The target is a bacterial PIN domain-containing protein.

Target sequence: MTLFVDTNVLLDVLAKREPFYSAAAQVWSLAERGEVKACVSAISFNNLYYIIRKAESKDKAREALRLVRDVFEPIAPDARITNQSIDSPLDDFEDAVQFHSAVRAKARYLISRDPGDFPQTGPPVLTPEEFLATWSSSESGRAK

Starting binder sequence: MTEIERVRLMKRDAFIDFLHNAFAAEGLNNPDGEPVDVDEAERRAYAAAASAAFSEFLRVRDELERLERQQ

Predicted starting complex, target first:
Amino acid sequence: MTLFVDTNVLLDVLAKREPFYSAAAQVWSLAERGEVKACVSAISFNNLYYIIRKAESKDKAREALRLVRDVFEPIAPDARITNQSIDSPLDDFEDAVQFHSAVRAKARYLISRDPGDFPQTGPPVLTPEEFLATWSSSESGRAK
Amino acid sequence: MTEIERVRLMKRDAFIDFLHNAFAAEGLNNPDGEPVDVDEAERRAYAAAASAAFSEFLRVRDELERLERQQ
Repeated sequence: MTLFVDTNVLLDVLAKREPFYSAAAQVWSLAERGEVKACVSAISFNNLYYIIRKAESKDKAREALRLVRDVFEPIAPDARITNQSIDSPLDDFEDAVQFHSAVRAKARYLISRDPGDFPQTGPPVLTPEEFLATWSSSESGRAK
Repeated sequence: MTEIERVRLMKRDAFIDFLHNAFAAEGLNNPDGEPVDVDEAERRAYAAAASAAFSEFLRVRDELERLERQQ
């Protein structure tokens, strides 16, 4: 199954932000093991690079980007996604880009700390904890 | 979990430890929020922990590259 992961969930893992870190890290680990296919917006890479370079160095920022790239497939917005996002009723333009990118990626779920920030017209939006509860029930049935 | 999967996790966790402590040294416990004040002793402790974690990240990265070449 394919997941689309919000930039803030990536930051929760990379910066070890409590109380969100534990569940977000488990979702990241599922993707690392290939148990799910995980996608992120290409704009997440720009955001992560800027934040980490500002605090540390461009070389260390690039190491973070390599960690993300090794696990997550970047989805680049094209003109259609850009126009859909411009015309979106969402308050946050970057959330609109992520939502339409998740639709493009055919994501089963959009994983976000804030599901209420996204429309109900596309993939279901779950927190990392909500997703893991669903995954744990399905994994128990498969492992049996 | 395979040895390679375990070492990939160690690599990721070492980088996370580095970045967490590096942000904490700058008062950036939430990197998209406002910085907080960090006294000099706290800043030095966080910086030392970040340095140690980055050294561990490099060690594990090199080990992982070695293992992947053996595949």

All structures and outcomes here are computed: a prediction, not an assay, decides each comparison.

## Variant 1: L9R and H20N

Binder mutations L9R and H20N count as a loss for predicted binding against the template, the best design so far. N20 still packs against target K16 but lacks the histidine's hydrogen bond to the target A15 backbone. R9 gains a hydrogen bond to target S29 but approaches the like charge of target R33. Either change could be responsible, and neither is kept.

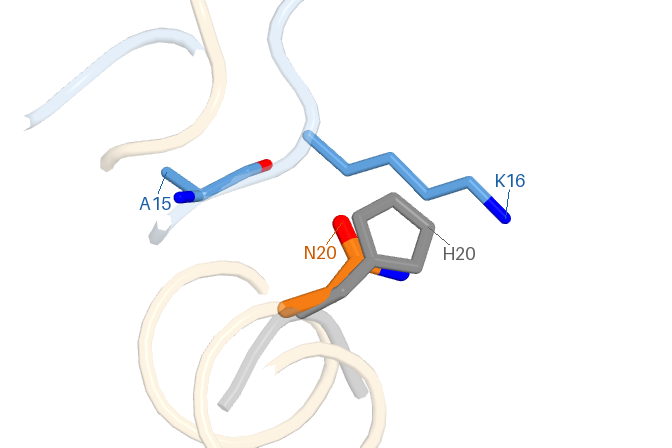
H20N beside target A15 and K16, with the old side chain gray, the new one orange and target residues blue. The close-ups each come from a single predicted structure, whose polar contacts are dashed; some don't hold up in repeat predictions, and the text doesn't count them.

## Variant 2: I16L

With I16L, the binder is predicted to bind more strongly. In its first helix, I16 packs against target V13, L14, K16 and Y21, whereas L16 rests on target L67. Binder H20 now reaches target Y21 and the V13 backbone, and binder P31 forms a backbone hydrogen bond to target R113. Moving the side chain's branch point may let the helix seat better. I16L enters the template.

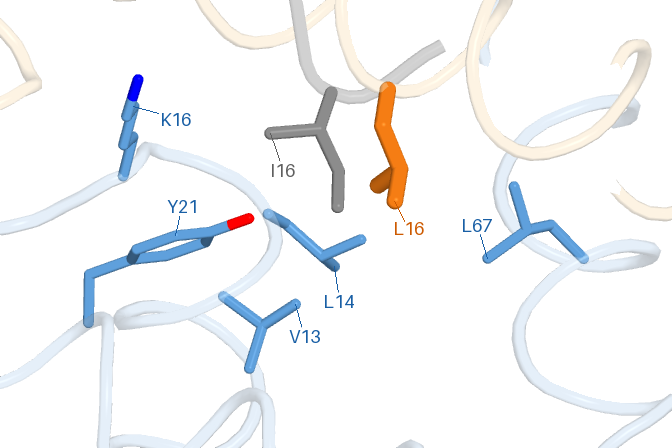
I16L with target V13, L14, K16, Y21 and L67.

## Variant 3: F23W and F54I

For F23W with F54I, predicted binding is far weaker than the template's. Binder F23 normally packs against target A15, I51 and I52, and binder F54 against target K60. The variant cannot be placed reliably, so oversized tryptophan and the loss of the F54 ring are only possible explanations.

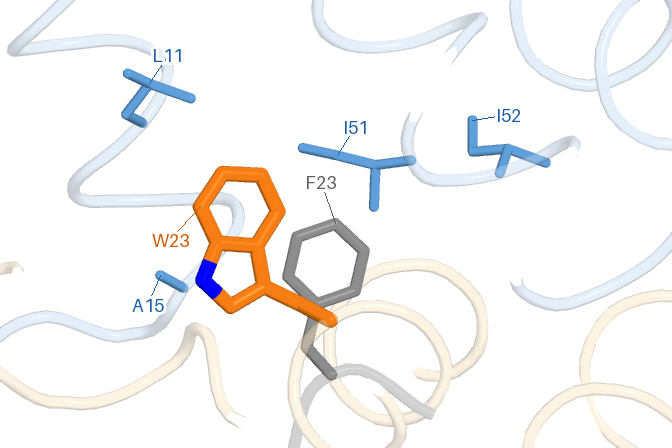
F23W with target L11, A15, I51 and I52.

## Variant 4: H20Q and V60L

The model returns severely impaired binding for H20Q with V60L. Q20 keeps the hydrogen bond to the target V13 backbone but loses packing on target L14 and Y21, perhaps because a flexible amide fits there less well than a ring. Binder position 60 makes no consistent contact either way. The pair is dropped.

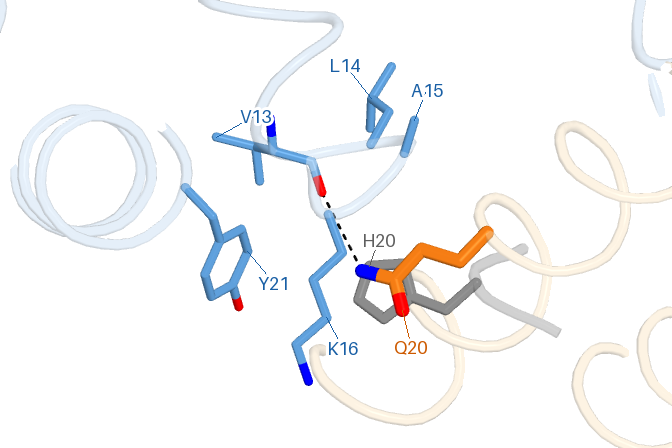
H20Q with target V13, L14, A15, K16 and Y21.

## Variant 5: L19F

L19F rates as a setback for predicted binding. The ring retains the leucine's contacts with target L14 and I52 and adds A64 and V68. However, binder R12 loses its salt bridge to target E32, and binder F15 and F57 lose packing on target A64 and E63, respectively. The extra bulk appears to displace neighboring contacts, so L19 stays.

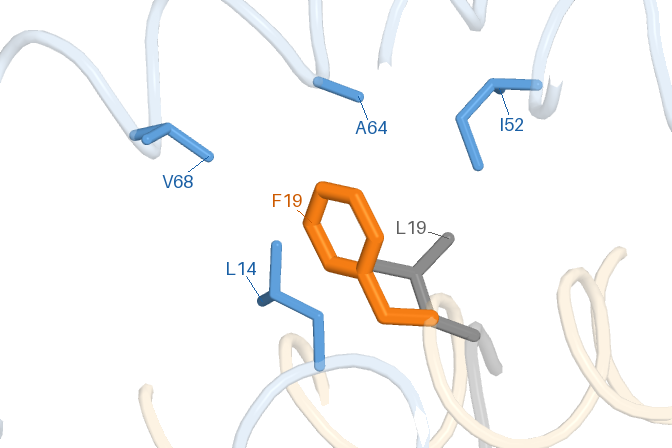
L19F with target L14, I52, A64 and V68.

## Variant 6: F18H and E26R

Introducing F18H and E26R yields a stronger predicted binder. F18 only packs against target E56 and K60, while H18 hydrogen-bonds to both. E26 grazes target A55, whereas R26 packs against it, hydrogen-bonds to its backbone and forms a salt bridge with target E56. Both mutations plausibly suit this charged patch, though their contributions are not separated. Both join the template.

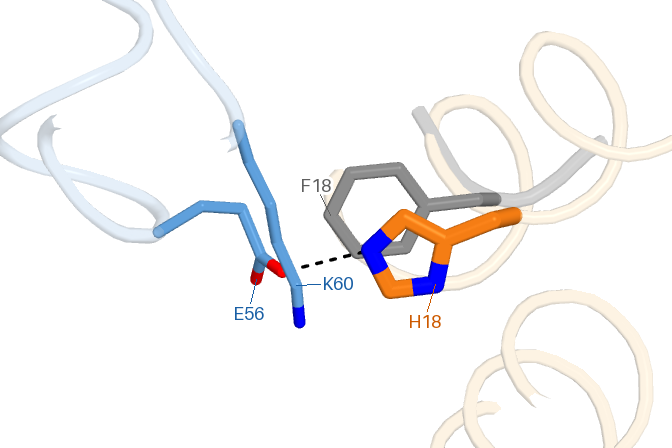
F18H with target E56 and K60.

## Variant 7: L9R and H20N

On the updated template, L9R with H20N gives predicted binding about on par with it. N20 loses packing on target Y21 but hydrogen-bonds to the target backbone at both V13 and L14, which may compensate. R9 has no lasting contact. The difference from variant 1 suggests that this pair's effect depends on the surrounding sequence. The template is unchanged.

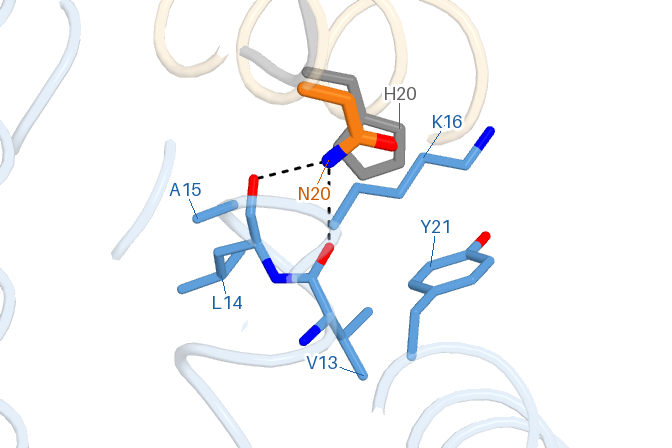
H20N with target V13, L14, A15, K16 and Y21.

## Variant 8: F15K

The prediction for F15K is greatly impaired binding. Binder F15 lies across target K60, E63, A64 and L67, and with lysine the model finds no dependable binding arrangement. Despite the nearby glutamate, this site probably needs a broad nonpolar face more than a positive charge. F15 stays.

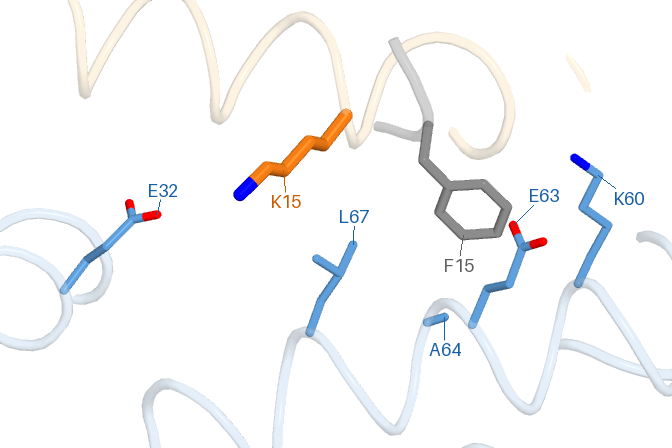
F15K with target E32, K60, E63, A64 and L67.

## Variant 9: A22L and F57Y

A22L with F57Y ranks as a large loss for predicted binding. L22 packs against target E56 as alanine does, and Y57, in the binder's second helix, adds a hydrogen bond to its packing on target E63. However, binder H18 loses its hydrogen bond to target E56, and binder F23 leaves target A55. Crowding by leucine is a possible cause. Neither mutation is kept.

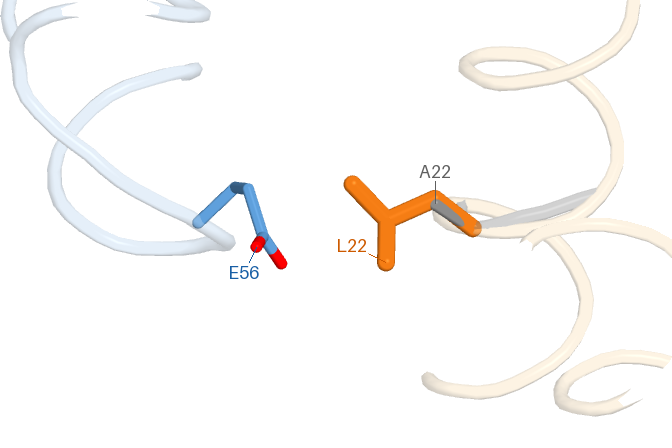
A22L with target E56.

## Variant 10: V60L

Substituting V60L alone strengthens predicted binding. Neither side chain makes a consistent target contact, so the contacts do not explain the gain, although leucine generally favors helices more than valine does. The result points to H20Q as the likelier liability in variant 4, albeit on an earlier template. V60L is carried forward.

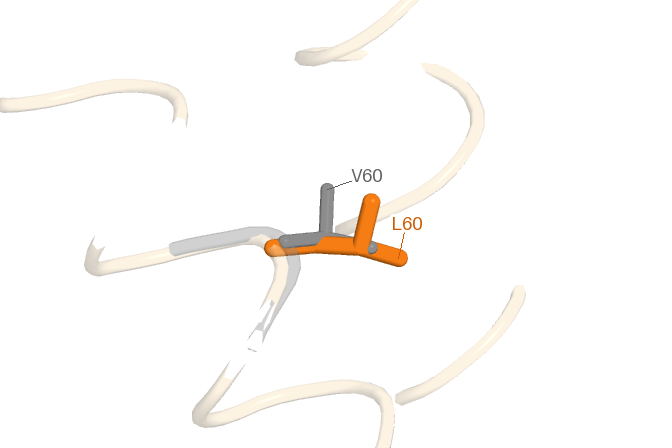
V60L, with no target residue close enough to be drawn.

## Variant 11: F15L and F23L

For the F15L and F23L variant, computed binding falls far below the template's. L15 keeps target E63 and L67 but loses K60 and A64. L23 keeps target A55 but loses A15, I51 and I52. Binder H20 also loses contacts, and new salt bridges from binder D13 and D17 to target K16 evidently do not compensate. Leucine seems to cover too little surface at one or both sites, so both rings stay.

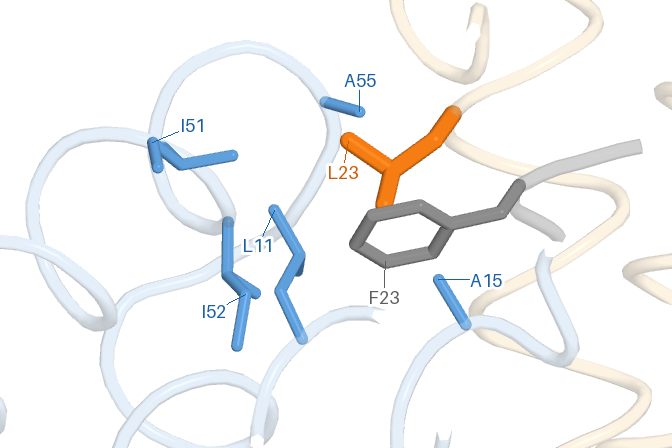
F23L with target L11, A15, I51, I52 and A55.

## Variant 12: A22L and F54L

The model reports impaired binding for A22L with F54L. L22 still packs against target E56, while L54 only brushes target K60, where the phenylalanine packed. As in variant 9, the bond from binder H18 to target E56 and the packing of binder F23 on target A55 disappear. This repetition implicates the shared A22L, though F54L may contribute. Both are discarded.

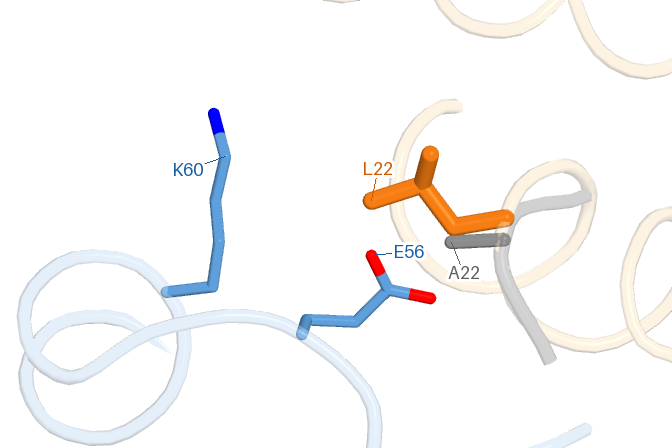
A22L with target E56 and K60.

## Variant 13: F23H and R26H

F23H with R26H amounts to a major setback for predicted binding. H23 retains only target A15, giving up I51, I52 and A55, and H26 loses the arginine's packing on target A55. A smaller, polar ring probably suits the nonpolar patch at position 23 poorly, but either mutation could drive the loss. The template stands.

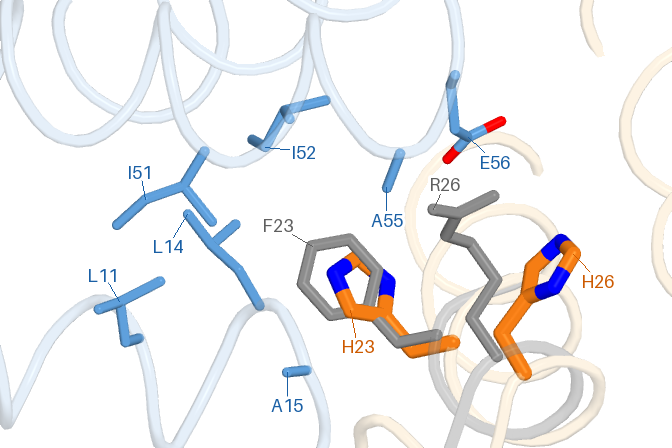
F23H and R26H with target A15, I51, I52, A55 and E56.

## Variant 14: K11R

With K11R, the binder is predicted to bind about as well as the template. K11 makes marginal contact with target E63, and R11 has no consistent partner. Binder F23 loses packing on target I52 without evident cost. Position 11 appears peripheral, and lysine is retained.

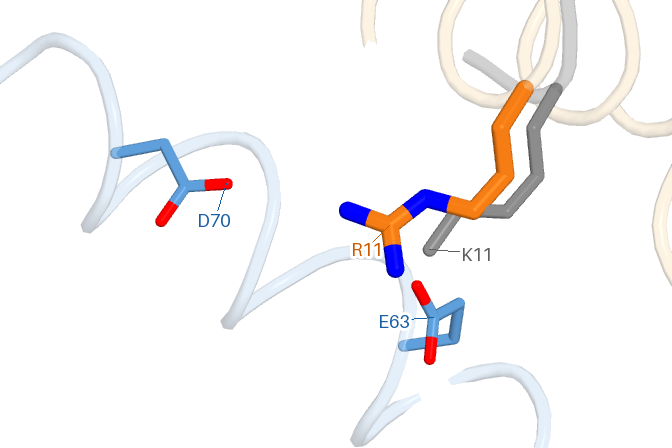
K11R with target E63 and D70.

## Variant 15: R26Y

For R26Y, modelled binding is much weaker than the template's. Both side chains pack against target A55, so the contacts alone do not explain the drop. Tyrosine does lack the positive charge that pairs with target E56 in variant 6, although that salt bridge is not seen in this template. R26 stays.

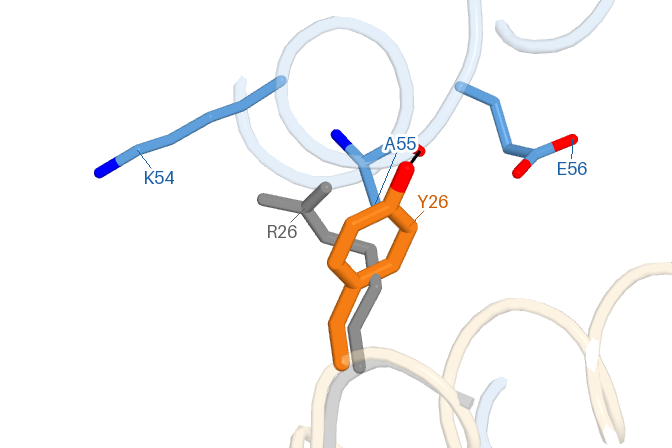
R26Y with target K54, A55 and E56.

## Variant 16: L9R and N30S

The computed result for L9R with N30S is improved binding. R9 comes just within reach of target E32, where leucine had no stable contact. S30, in the binder's loop, only skims target R17, as asparagine did. Charge attraction or a change in the loop might help, but such faint contacts establish no cause. Both mutations are adopted.

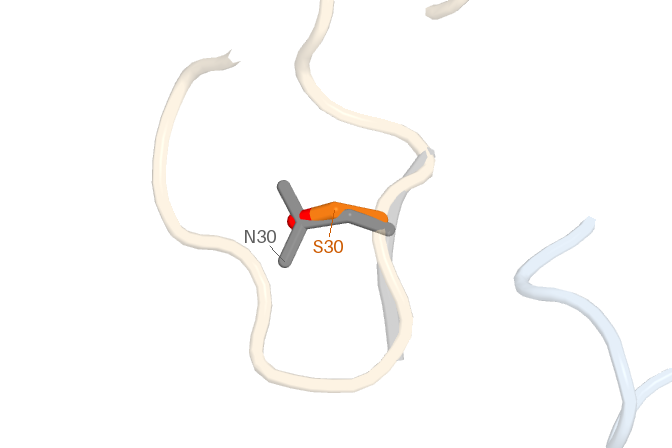
N30S, with no target residue close enough to be drawn.

## Variant 17: R12Y and F15V

R12Y with F15V counts as a severe loss for predicted binding. Y12 trades the arginine's salt bridge to target E32 and packing on target L67 for a hydrogen bond and packing with target D70. V15 keeps only target L67, losing K60, E63 and A64. The loss fits the other replacements of F15, though R12Y may share responsibility. Neither is kept.

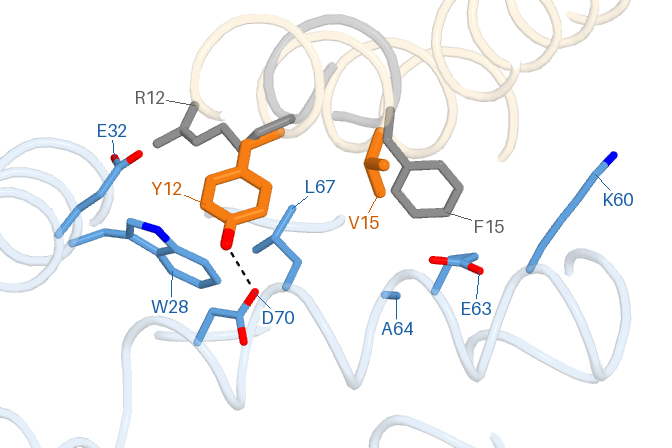
R12Y and F15V with target E32, K60, E63, A64, L67 and D70.

## Final design and target preferences

The best design is variant 16, which carries L9R, I16L, F18H, E26R, N30S and V60L. Its interface is modelled with confidence, and its predicted binding is far stronger than the starting binder's.

Final binder sequence: MTEIERVRRMKRDAFLDHLHNAFAARGLNSPDGEPVDVDEAERRAYAAAASAAFSEFLRLRDELERLERQQ

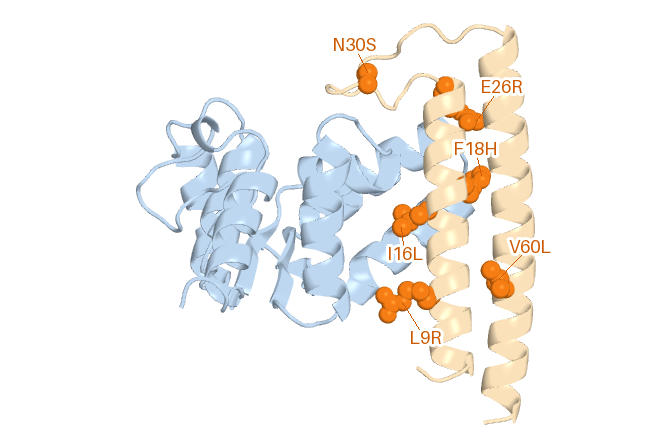
The final complex, with the target pale blue, the binder pale orange and side chains that differ from the start as orange spheres.

The predictions favor an interface carried mainly by the binder's first helix. Its nonpolar center uses F15 across target K60, E63, A64 and L67, and F23 against target A15, I51, I52 and A55. Leucine is preferred over isoleucine at binder position 16, against target L67, and over phenylalanine at 19, against target L14.

Around this center, the favored side chains are polar or charged. Binder R12 pairs with target E32, H18 bonds to target E56 and K60, and R26 engages target A55 and E56. Binder H20 bonds to the target V13 backbone, with asparagine tolerated in one setting. From the second helix, F54 and F57 cover target K60 and E63, while L60 helps without steady target contact.

The predictions argue against replacing F15 or F23, enlarging L19 or A22, and putting glutamine at 20 or a ring at 26. Apart from the evidence for positions 15, 19 and 26, these cautions rest on paired mutations and are less certain.